# A minibinder against an Actinomadura DUF4267 protein

The target is a DUF4267 domain-containing protein from Actinomadura.

Target sequence: MVGGMERALEMAASGRVVWGALALAAPGLNVKLAGIGDRDTPELRYLIRIFGSRAVALGLGYLLSDPAARRRWRRLCLMVDVCDTAAGLAHVVRGDVPRGSAAGLAAITGGYATLGLLALRAEERPALTPPR

Starting binder: DKNLIKFLKEIISAAPKSGDPAATLVAAAFTTSVATARIVSLAAEKKKKSKKGGDKDKDDKKKEKEIKELKKLAKEAIKEAEKIADKLEEED

Co-folded model of the target and the binder:
């Protein structure tokens, strides 16, 4: 897997770093953008900062790795994004958090998950058609 | 809403004009996700209201119509994403 797919994955990883850095540096902005500014508490800001550092690590882990190592990072990121999306959609269905906020966050993580699934699909096709 | 669907359609139609297949792929993947999340949200609202009945039928019909449009958009977006991914793989 090279070329345009790899560029798309690099764009996504860069976005994850930016999103994570904003959460780490300015968690109040993250709370406001999620539409839950009326629940802006020190405890929530702390958890958002913890989330932010992990998002930066995932994005940088991908961007700073050589091509062989990126295969493992893609699978780890996909696992995180699928779990986050499933949790977000579950809360949308339950309605125990603002439905717009949960749907919005699930849409973001789902976008990353969709892209990761397309990349995994591309990886498996070359393995099923071995080179000469 | 109508504004969301129009926005998503504009993104999907505009991304190929950029000439950047990677950006188009990203746009298609996120459009699919946004449409799907909105469908789930609308379905959850409709399911809770269906147990009450009565004058809520007009509201439920609007949601059902939006769900149908979002399903169509999501199908188109994921097909576009798969097409681009396949094209990029073939060129590599």
């Amino acid at each position: 897997m090279v070329g345009g797919m790899e560029r798309a994955l690099e764009m996504a990883a860069s976005g994850r770093v930016v999103w994570g850095a904003l959460a780490l540096a300015a968690p109040g902005l993250n709370v406001k953008l999620a539409g839950i500014g009326d629940r802006d508490t020190p405890e929530l800001r702390y958890l958002i900062r913890i989330f932010g550092s992990r998002a930066v690590a995932l994005g940088l882990g991908y961007l700073l790795s050589d091509p062989a190592a990126r295969r493992r990072w893609r699978r780890l990121c996909l696992m995180v994004d699928v779990c986050d999306t499933a949790a977000g959609l579950a809360h949308v269905v339950r309605g125990d958090v603002p439905r717009g906020s949960a749907a919005g966050l699930a849409a973001i993580t789902g976008g990353y998950a969709t892209l990761g699934l397309l990349a995994l699909r591309a990886e498996e096709r070359p393995a099923l058609t071995p080179p000469r | 809403d109508k504004n969301l669907i129009k926005f998503l359609k504009e993104i999907i139609s505009a991304a190929p004009k950029s000439g950047d297949p990677a950006a188009t792929l990203v746009a298609a993947a996120f459009t699919t996700s946004v449409a799907t999340a909105r469908i789930v949200s609308l379905a959850a609202e409709k399911k809770k209201k269906s147990k009450k009945g009565g004058d809520k039928d007009k509201d439920d019909k609007k949601k059902e119509k939006e769900i149908k449009e979002l399903k169509k958009l999501a199908k188109e977006a994921i097909k576009e994403a798969e097409k681009i991914a396949d094209k990029l793989e073939e060129e590599d």

All structures and binding effects described here are computed predictions; none is measured.

## Along the binder's second and third helices

The first variant combines F30Y, A37K and L88I. In the starting binder, the initial baseline, F30 lies against target I108, G111 and Y112, A37 against target A103 and A107, and L88 against target G4. The model says these substitutions greatly weaken the interface. No reliable pose emerges, but an added hydroxyl or a long, charged lysine may suit this largely nonpolar surface poorly.

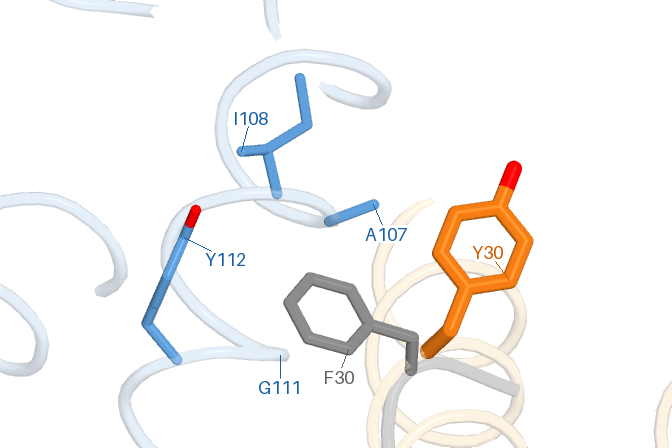
F30Y, overlaid on the baseline pose near target A107, I108, G111 and Y112, with the old side chain gray, the new one orange and target residues blue. In every panel, a dashed line is a polar contact in that particular model; the discussion ignores those that don't recur across predictions.

V26W, F30L and A44Q change the residues that meet target A8, the G111 patch and R99, respectively. Predicted affinity falls steeply, and the binder cannot be placed with confidence. Tryptophan may be too bulky, or leucine too small to replace the ring.

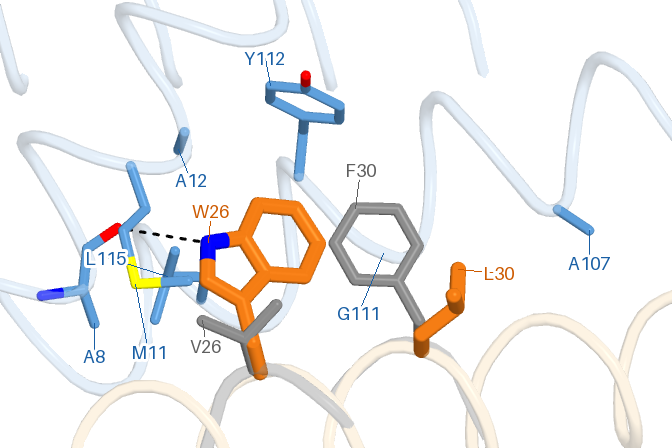
V26W and F30L near target A8, M11, G111 and Y112.

Next come S33T, A81R and E89D. Binder S33 hydrogen-bonds to the backbone of target A107 and G111, A81 grazes target L118, and E89 pairs with target R125. With these substitutions, computed binding drops sharply, leaving no dependable pose. Threonine keeps the hydroxyl, but its extra methyl could crowd the target helix, and the large arginine could also interfere.

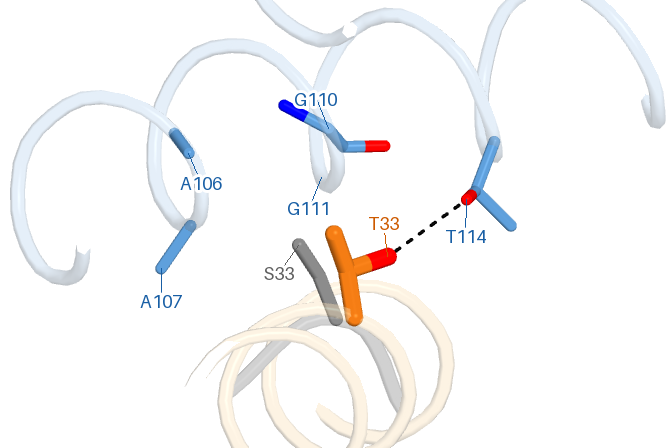
S33T beside target A107, G110 and G111.

S41V, E82I and L88M alter light contacts: S41 brushes target V92, R99 and A103, E82 brushes target L118 and R121, and L88 rests on target G4. This variant is predicted to bind better and becomes the baseline. V41 now packs against target V92 and M88 reaches target M5 as well as G4, while I82 stays marginal and V34 loses its contact with target A107. Added nonpolar contact plausibly explains the gain, though no substitution can be credited alone.

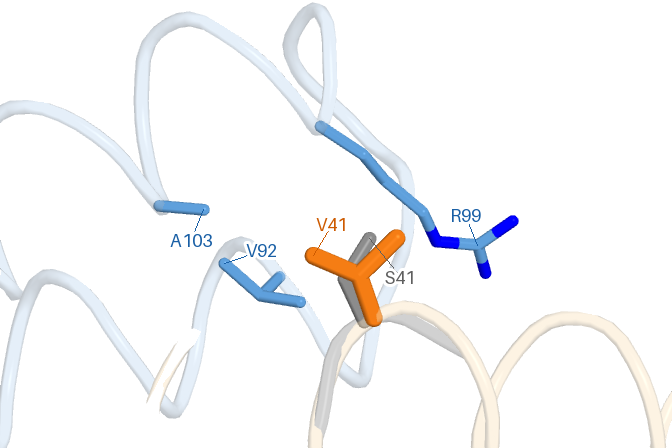
S41V among target V92, R99 and A103.

## Facing the target's N-terminal region

A23I, S33G and M88L affect a faint contact with target M11, the serine's hydrogen bonds, and the packing on target G4 and M5. The binder's modelled hold loosens greatly. I23 settles against target M11 and A22 gains target G4, but G33 lacks the hydrogen bonds and L88 misses target M5. This variant cannot separate those losses from possible crowding by isoleucine.

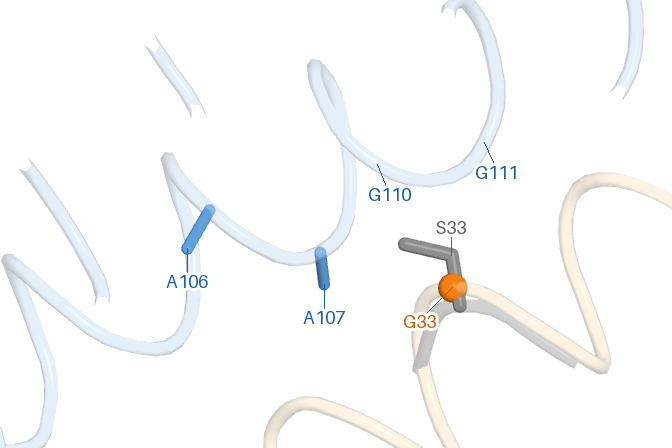
S33G opposite target A107, G110 and G111.

Another variant carries A22F, A44S and E89R. Binder A22 nestles against target R7 and A8, whereas A44 only skims target V92, V93 and R99, and E89 target A122 and P126. The predicted interaction is severely undermined. The pose is uncertain, but a phenyl ring may not fit where a methyl sits.

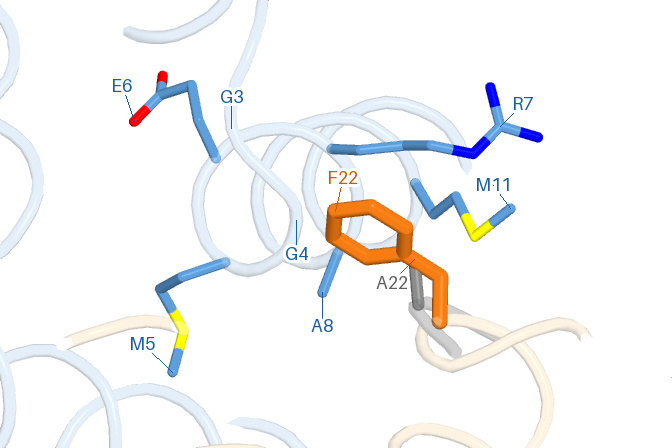
A22F, overlaid on the baseline pose near target G4, R7, A8 and M11.

## The arginine-lined rim and the residues within it

D20F, A23M and D86Y replace the alanine near target M11 and two salt-bridging aspartates: D20 pairs with target R7, and D86 with target R121 and R125. The model indicates a much weaker interface, with no trustworthy pose. Removing charge partners at two sites is a likely cause, though methionine may contribute.

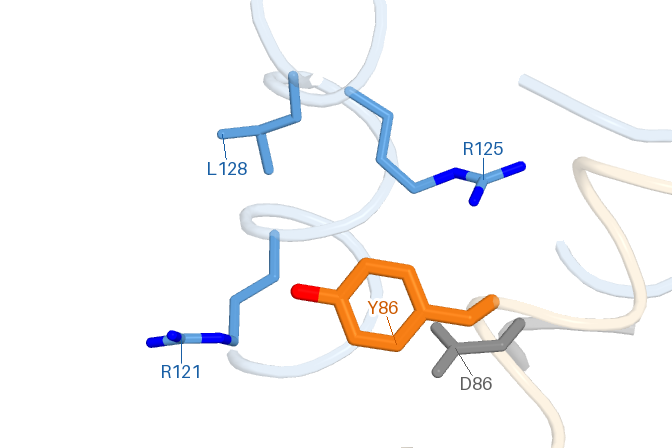
D86Y near target R121, R125 and L128.

L25R, E45F and E89L come together. Binder L25 packs against target M5 and L115, while E45 just reaches target R99, and E89 target A122 and P126. Under these substitutions, expected affinity goes far down. No convincing pose results, perhaps because arginine brings a charge between two hydrophobic side chains.

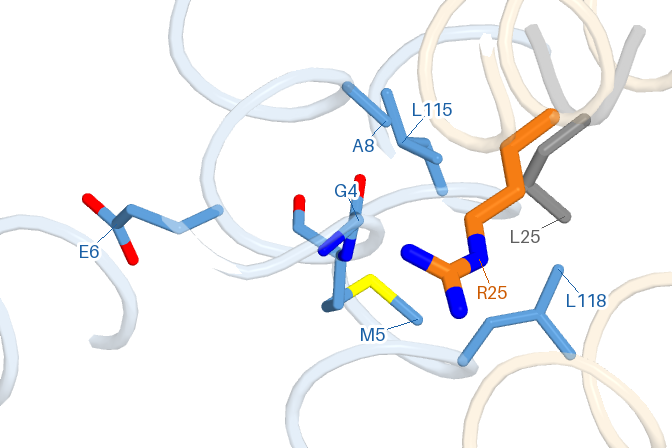
L25R, overlaid on the baseline pose near target M5, A8, L115 and L118.

K48D, K79D and E89A replace two lysines that lack steady target contacts, plus the glutamate near target A122 and P126. Predicted binding goes up, and all three join the baseline. D48 forms a salt bridge with target R99, while D79 and A89 make no lasting contact. Exchanging a like charge for an opposite one near that arginine is the most evident explanation, although it is not tested alone.

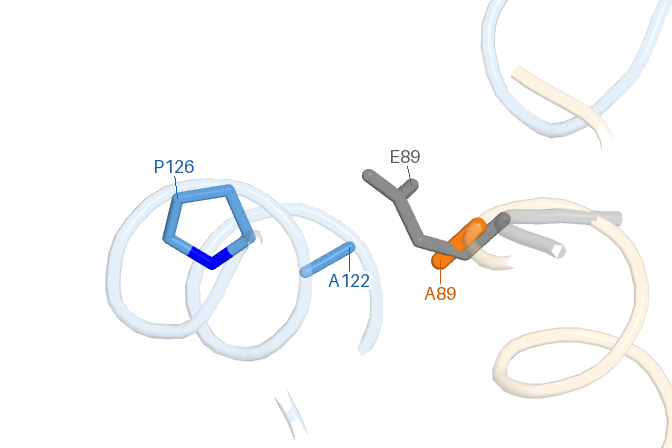
E89A near target A122 and P126.

A29N, A44Q and E90D follow. Binder A29 sits against target T114 and L115, A44 skims the target's V93 region, and E90 has no stable partner. The variant is expected to bind far worse, and its placement is unresolved. Asparagine may be too large and polar for the alanine's site, but A44Q, present in an earlier setback, is also suspect.

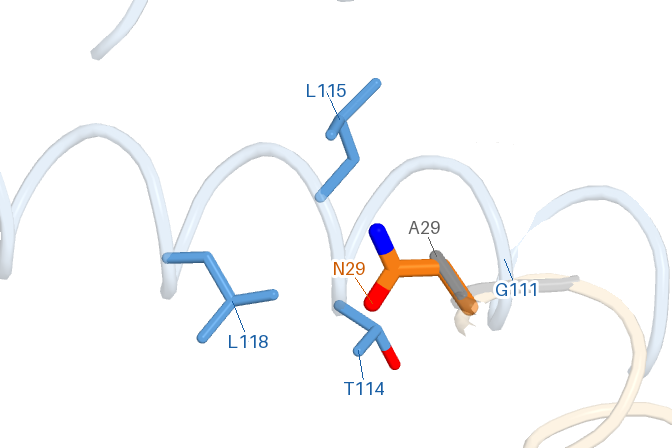
A29N beside target G111, T114, L115 and L118.

S33G returns with A81G and E90D, changing the hydrogen-bonding serine, the alanine near target L118 and the unpaired glutamate. The predicted hold is essentially unchanged, so the baseline stays. The hydrogen bonds vanish again, but D90 pairs with target R125, and binder T32, I82 and A89 gain packing on target T114, R121 and A122, respectively. These contacts may compensate, or the earlier S33G variant may suffer mainly from its other substitutions.

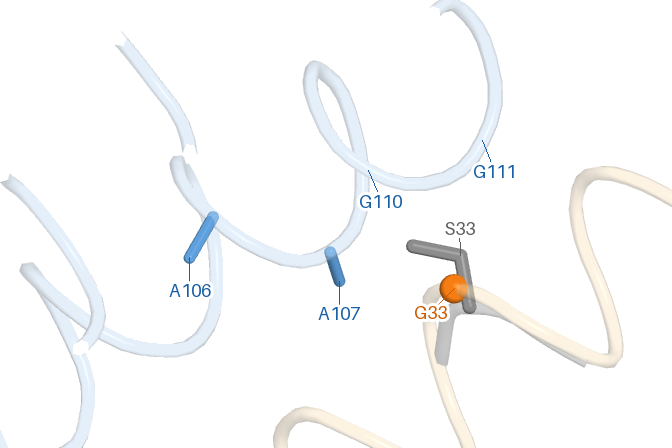
S33G with target A106, A107, G110 and G111.

## Around target V92 and R99

V41A, D48E and E90S alter the packing on target V92, the bridge to target R99 and the free glutamate. The computed interaction is largely undisturbed, and the baseline is kept. A41 makes only glancing contact and S90 none that lasts, while E48 preserves the bridge. Charge seems to matter more than length at position 48.

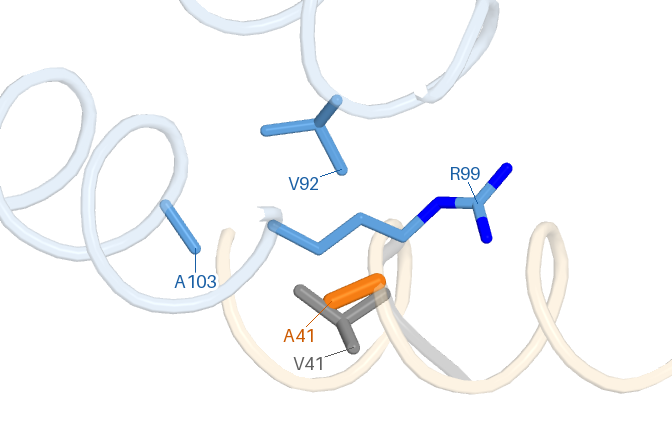
V41A near target V92, R99 and A103.

In V41M, K87Q and E90D, only the original valine has a steady partner, target V92. The model leaves the interface about as strong as before, and none is adopted. M41 shifts onto target R99 and A103, Q87 stays free, and D90 bridges to target R125. An extra salt bridge at the edge, where water competes, apparently does not guarantee a gain.

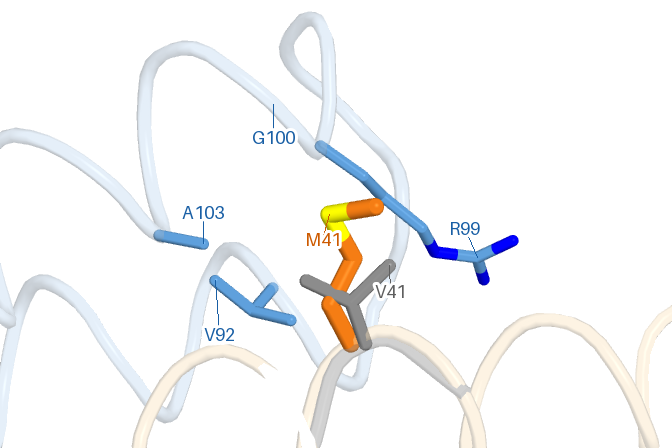
V41M among target V92, R99, G100 and A103.

V40L, V41D and K87V replace the free lysine and two valines that touch target V92, with V40 also touching target L89. Predicted affinity drops heavily. L40 keeps only target L89, D41 lies against target R99 and A103 without a salt bridge, V87 stays free, and A37 loses target A103. Leucine may push the helix out of place, or partly burying aspartate may be costly.

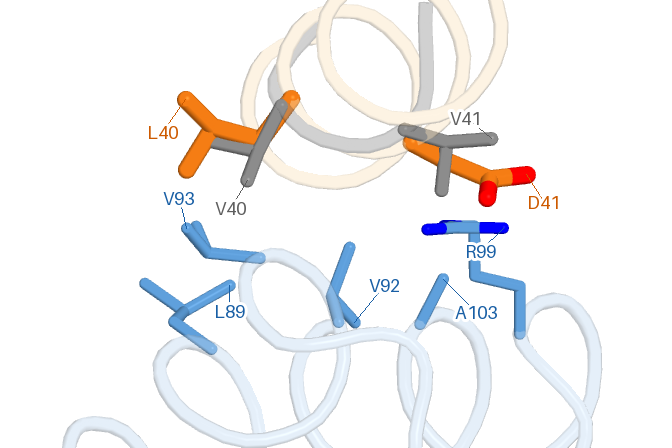
V41D and V40L near target L89, V92, R99 and A103.

## Along the target helix from I108 to R121

A23H, L25N and I82R change the leucine on target M5 and L115, along with light contacts from A23 to target M11 and from I82 to target L118 and R121. Modelled binding goes down markedly. H23, R82 and V26 gain packing on target M11, L118 and L115, respectively, yet N25 scarcely reaches the leucine's partners. Lost hydrophobic packing probably hurts, and R82 may also repel target R121.

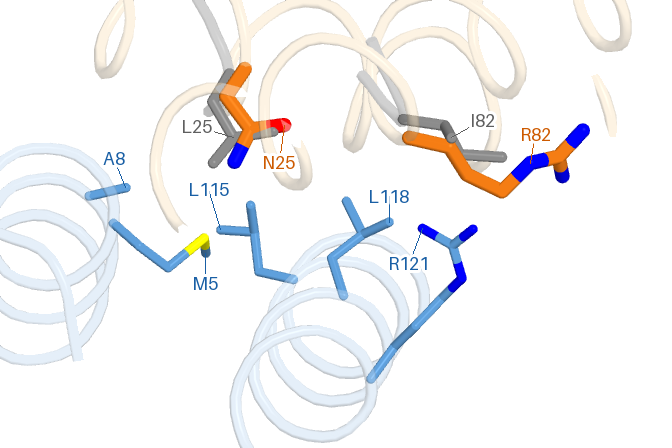
L25N and I82R near target M5, L115, L118 and R121.

D20W, F30M and K87Y replace the partner of target R7, the ring on target I108, G111 and Y112, and the free lysine. The variant is predicted to bind much worse. Neither new aromatic residue finds a steady contact, and M30 retains only target G111. The missing salt bridge and reduced coverage could both contribute.

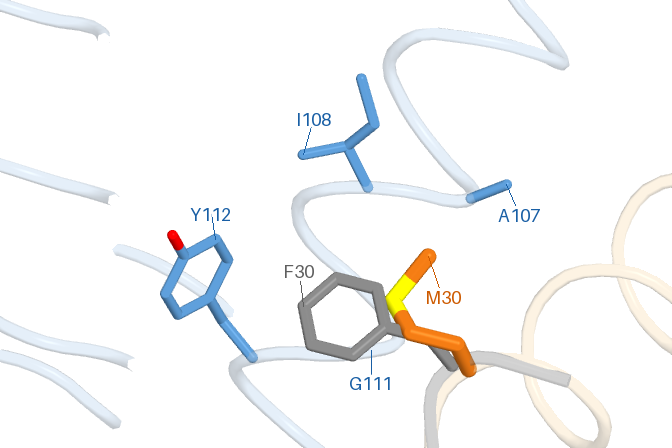
F30M facing target A107, I108, G111 and Y112.

L25I, F30I and E45D keep each residue's broad chemistry at the contacts with target M5 and L115, the G111 patch and, faintly, R99. The computed hold loosens substantially. I25 loses target L115 and I30 has no stable contact, although D45 bridges to target R99, I78 and A81 gain target L118, and M88 gains target V2. Shape appears to matter at positions 25 and 30, where isoleucine's branch near the backbone may prevent a close fit.

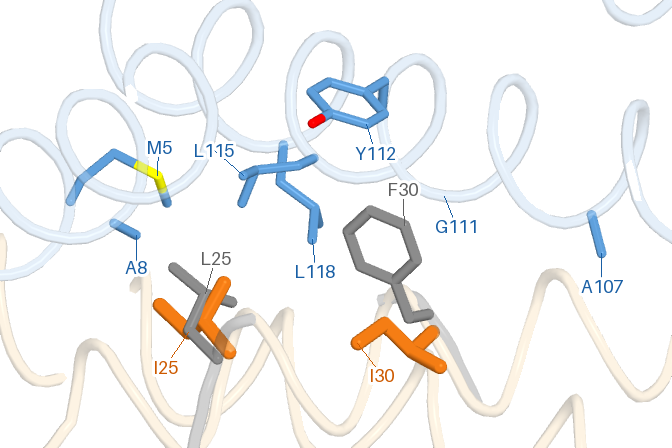
L25I and F30I near target M5, G111, Y112 and L115.

A44Y, I78F and I82L change residues that only brush the target: A44 at V92, V93 and R99, I78 at T114, and I82 at L118 and R121. The predicted interaction is undermined. Y44 packs against target V93, F78 against target T114 and L82 against target L118 and R121, while V41 loses target V92. Tyrosine may displace the valine, but the contacts do not clearly explain the decline.

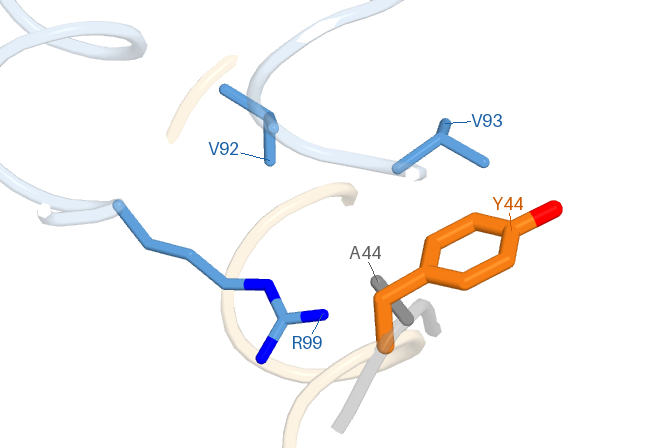
A44Y beside target V92, V93 and R99.

## The interface as a whole

The best design carries S41V, K48D, K79D, E82I, L88M and E89A. It has a confidently modelled interface and is predicted to bind far better than the start.

Final binder: DKNLIKFLKEIISAAPKSGDPAATLVAAAFTTSVATARIVVLAAEKKDKSKKGGDKDKDDKKKEKEIKELKKLAKEAIDEAIKIADKMAEED

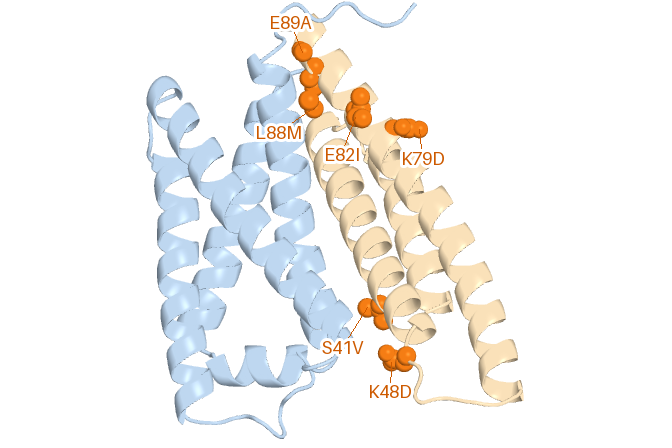
The final complex, with the target pale blue, the binder pale orange and side chains that differ from the start as orange spheres.

The predictions favor a closely fitted, mostly nonpolar second helix. Binder L25 spans target M5 and L115, F30 covers target I108, G111 and Y112, alanines occupy positions 22, 29 and 37, and valines occupy 26 and 40. S33 supplies hydrogen bonds to the target backbone, though glycine is tolerated in one combination. Position 41 accepts valine, alanine or methionine, and M88 extends the packing to target M5.

At the rim, they favor acidic residues at binder positions 20, 48 and 86, facing target R7, R99 and R121. Because substitutions always come in groups, these preferences are inferences. With that caution, the predictions argue against enlarging the close-packed alanines, putting charged or polar groups into the nonpolar contacts, reshaping L25 or F30, and trading salt bridges for aromatic bulk.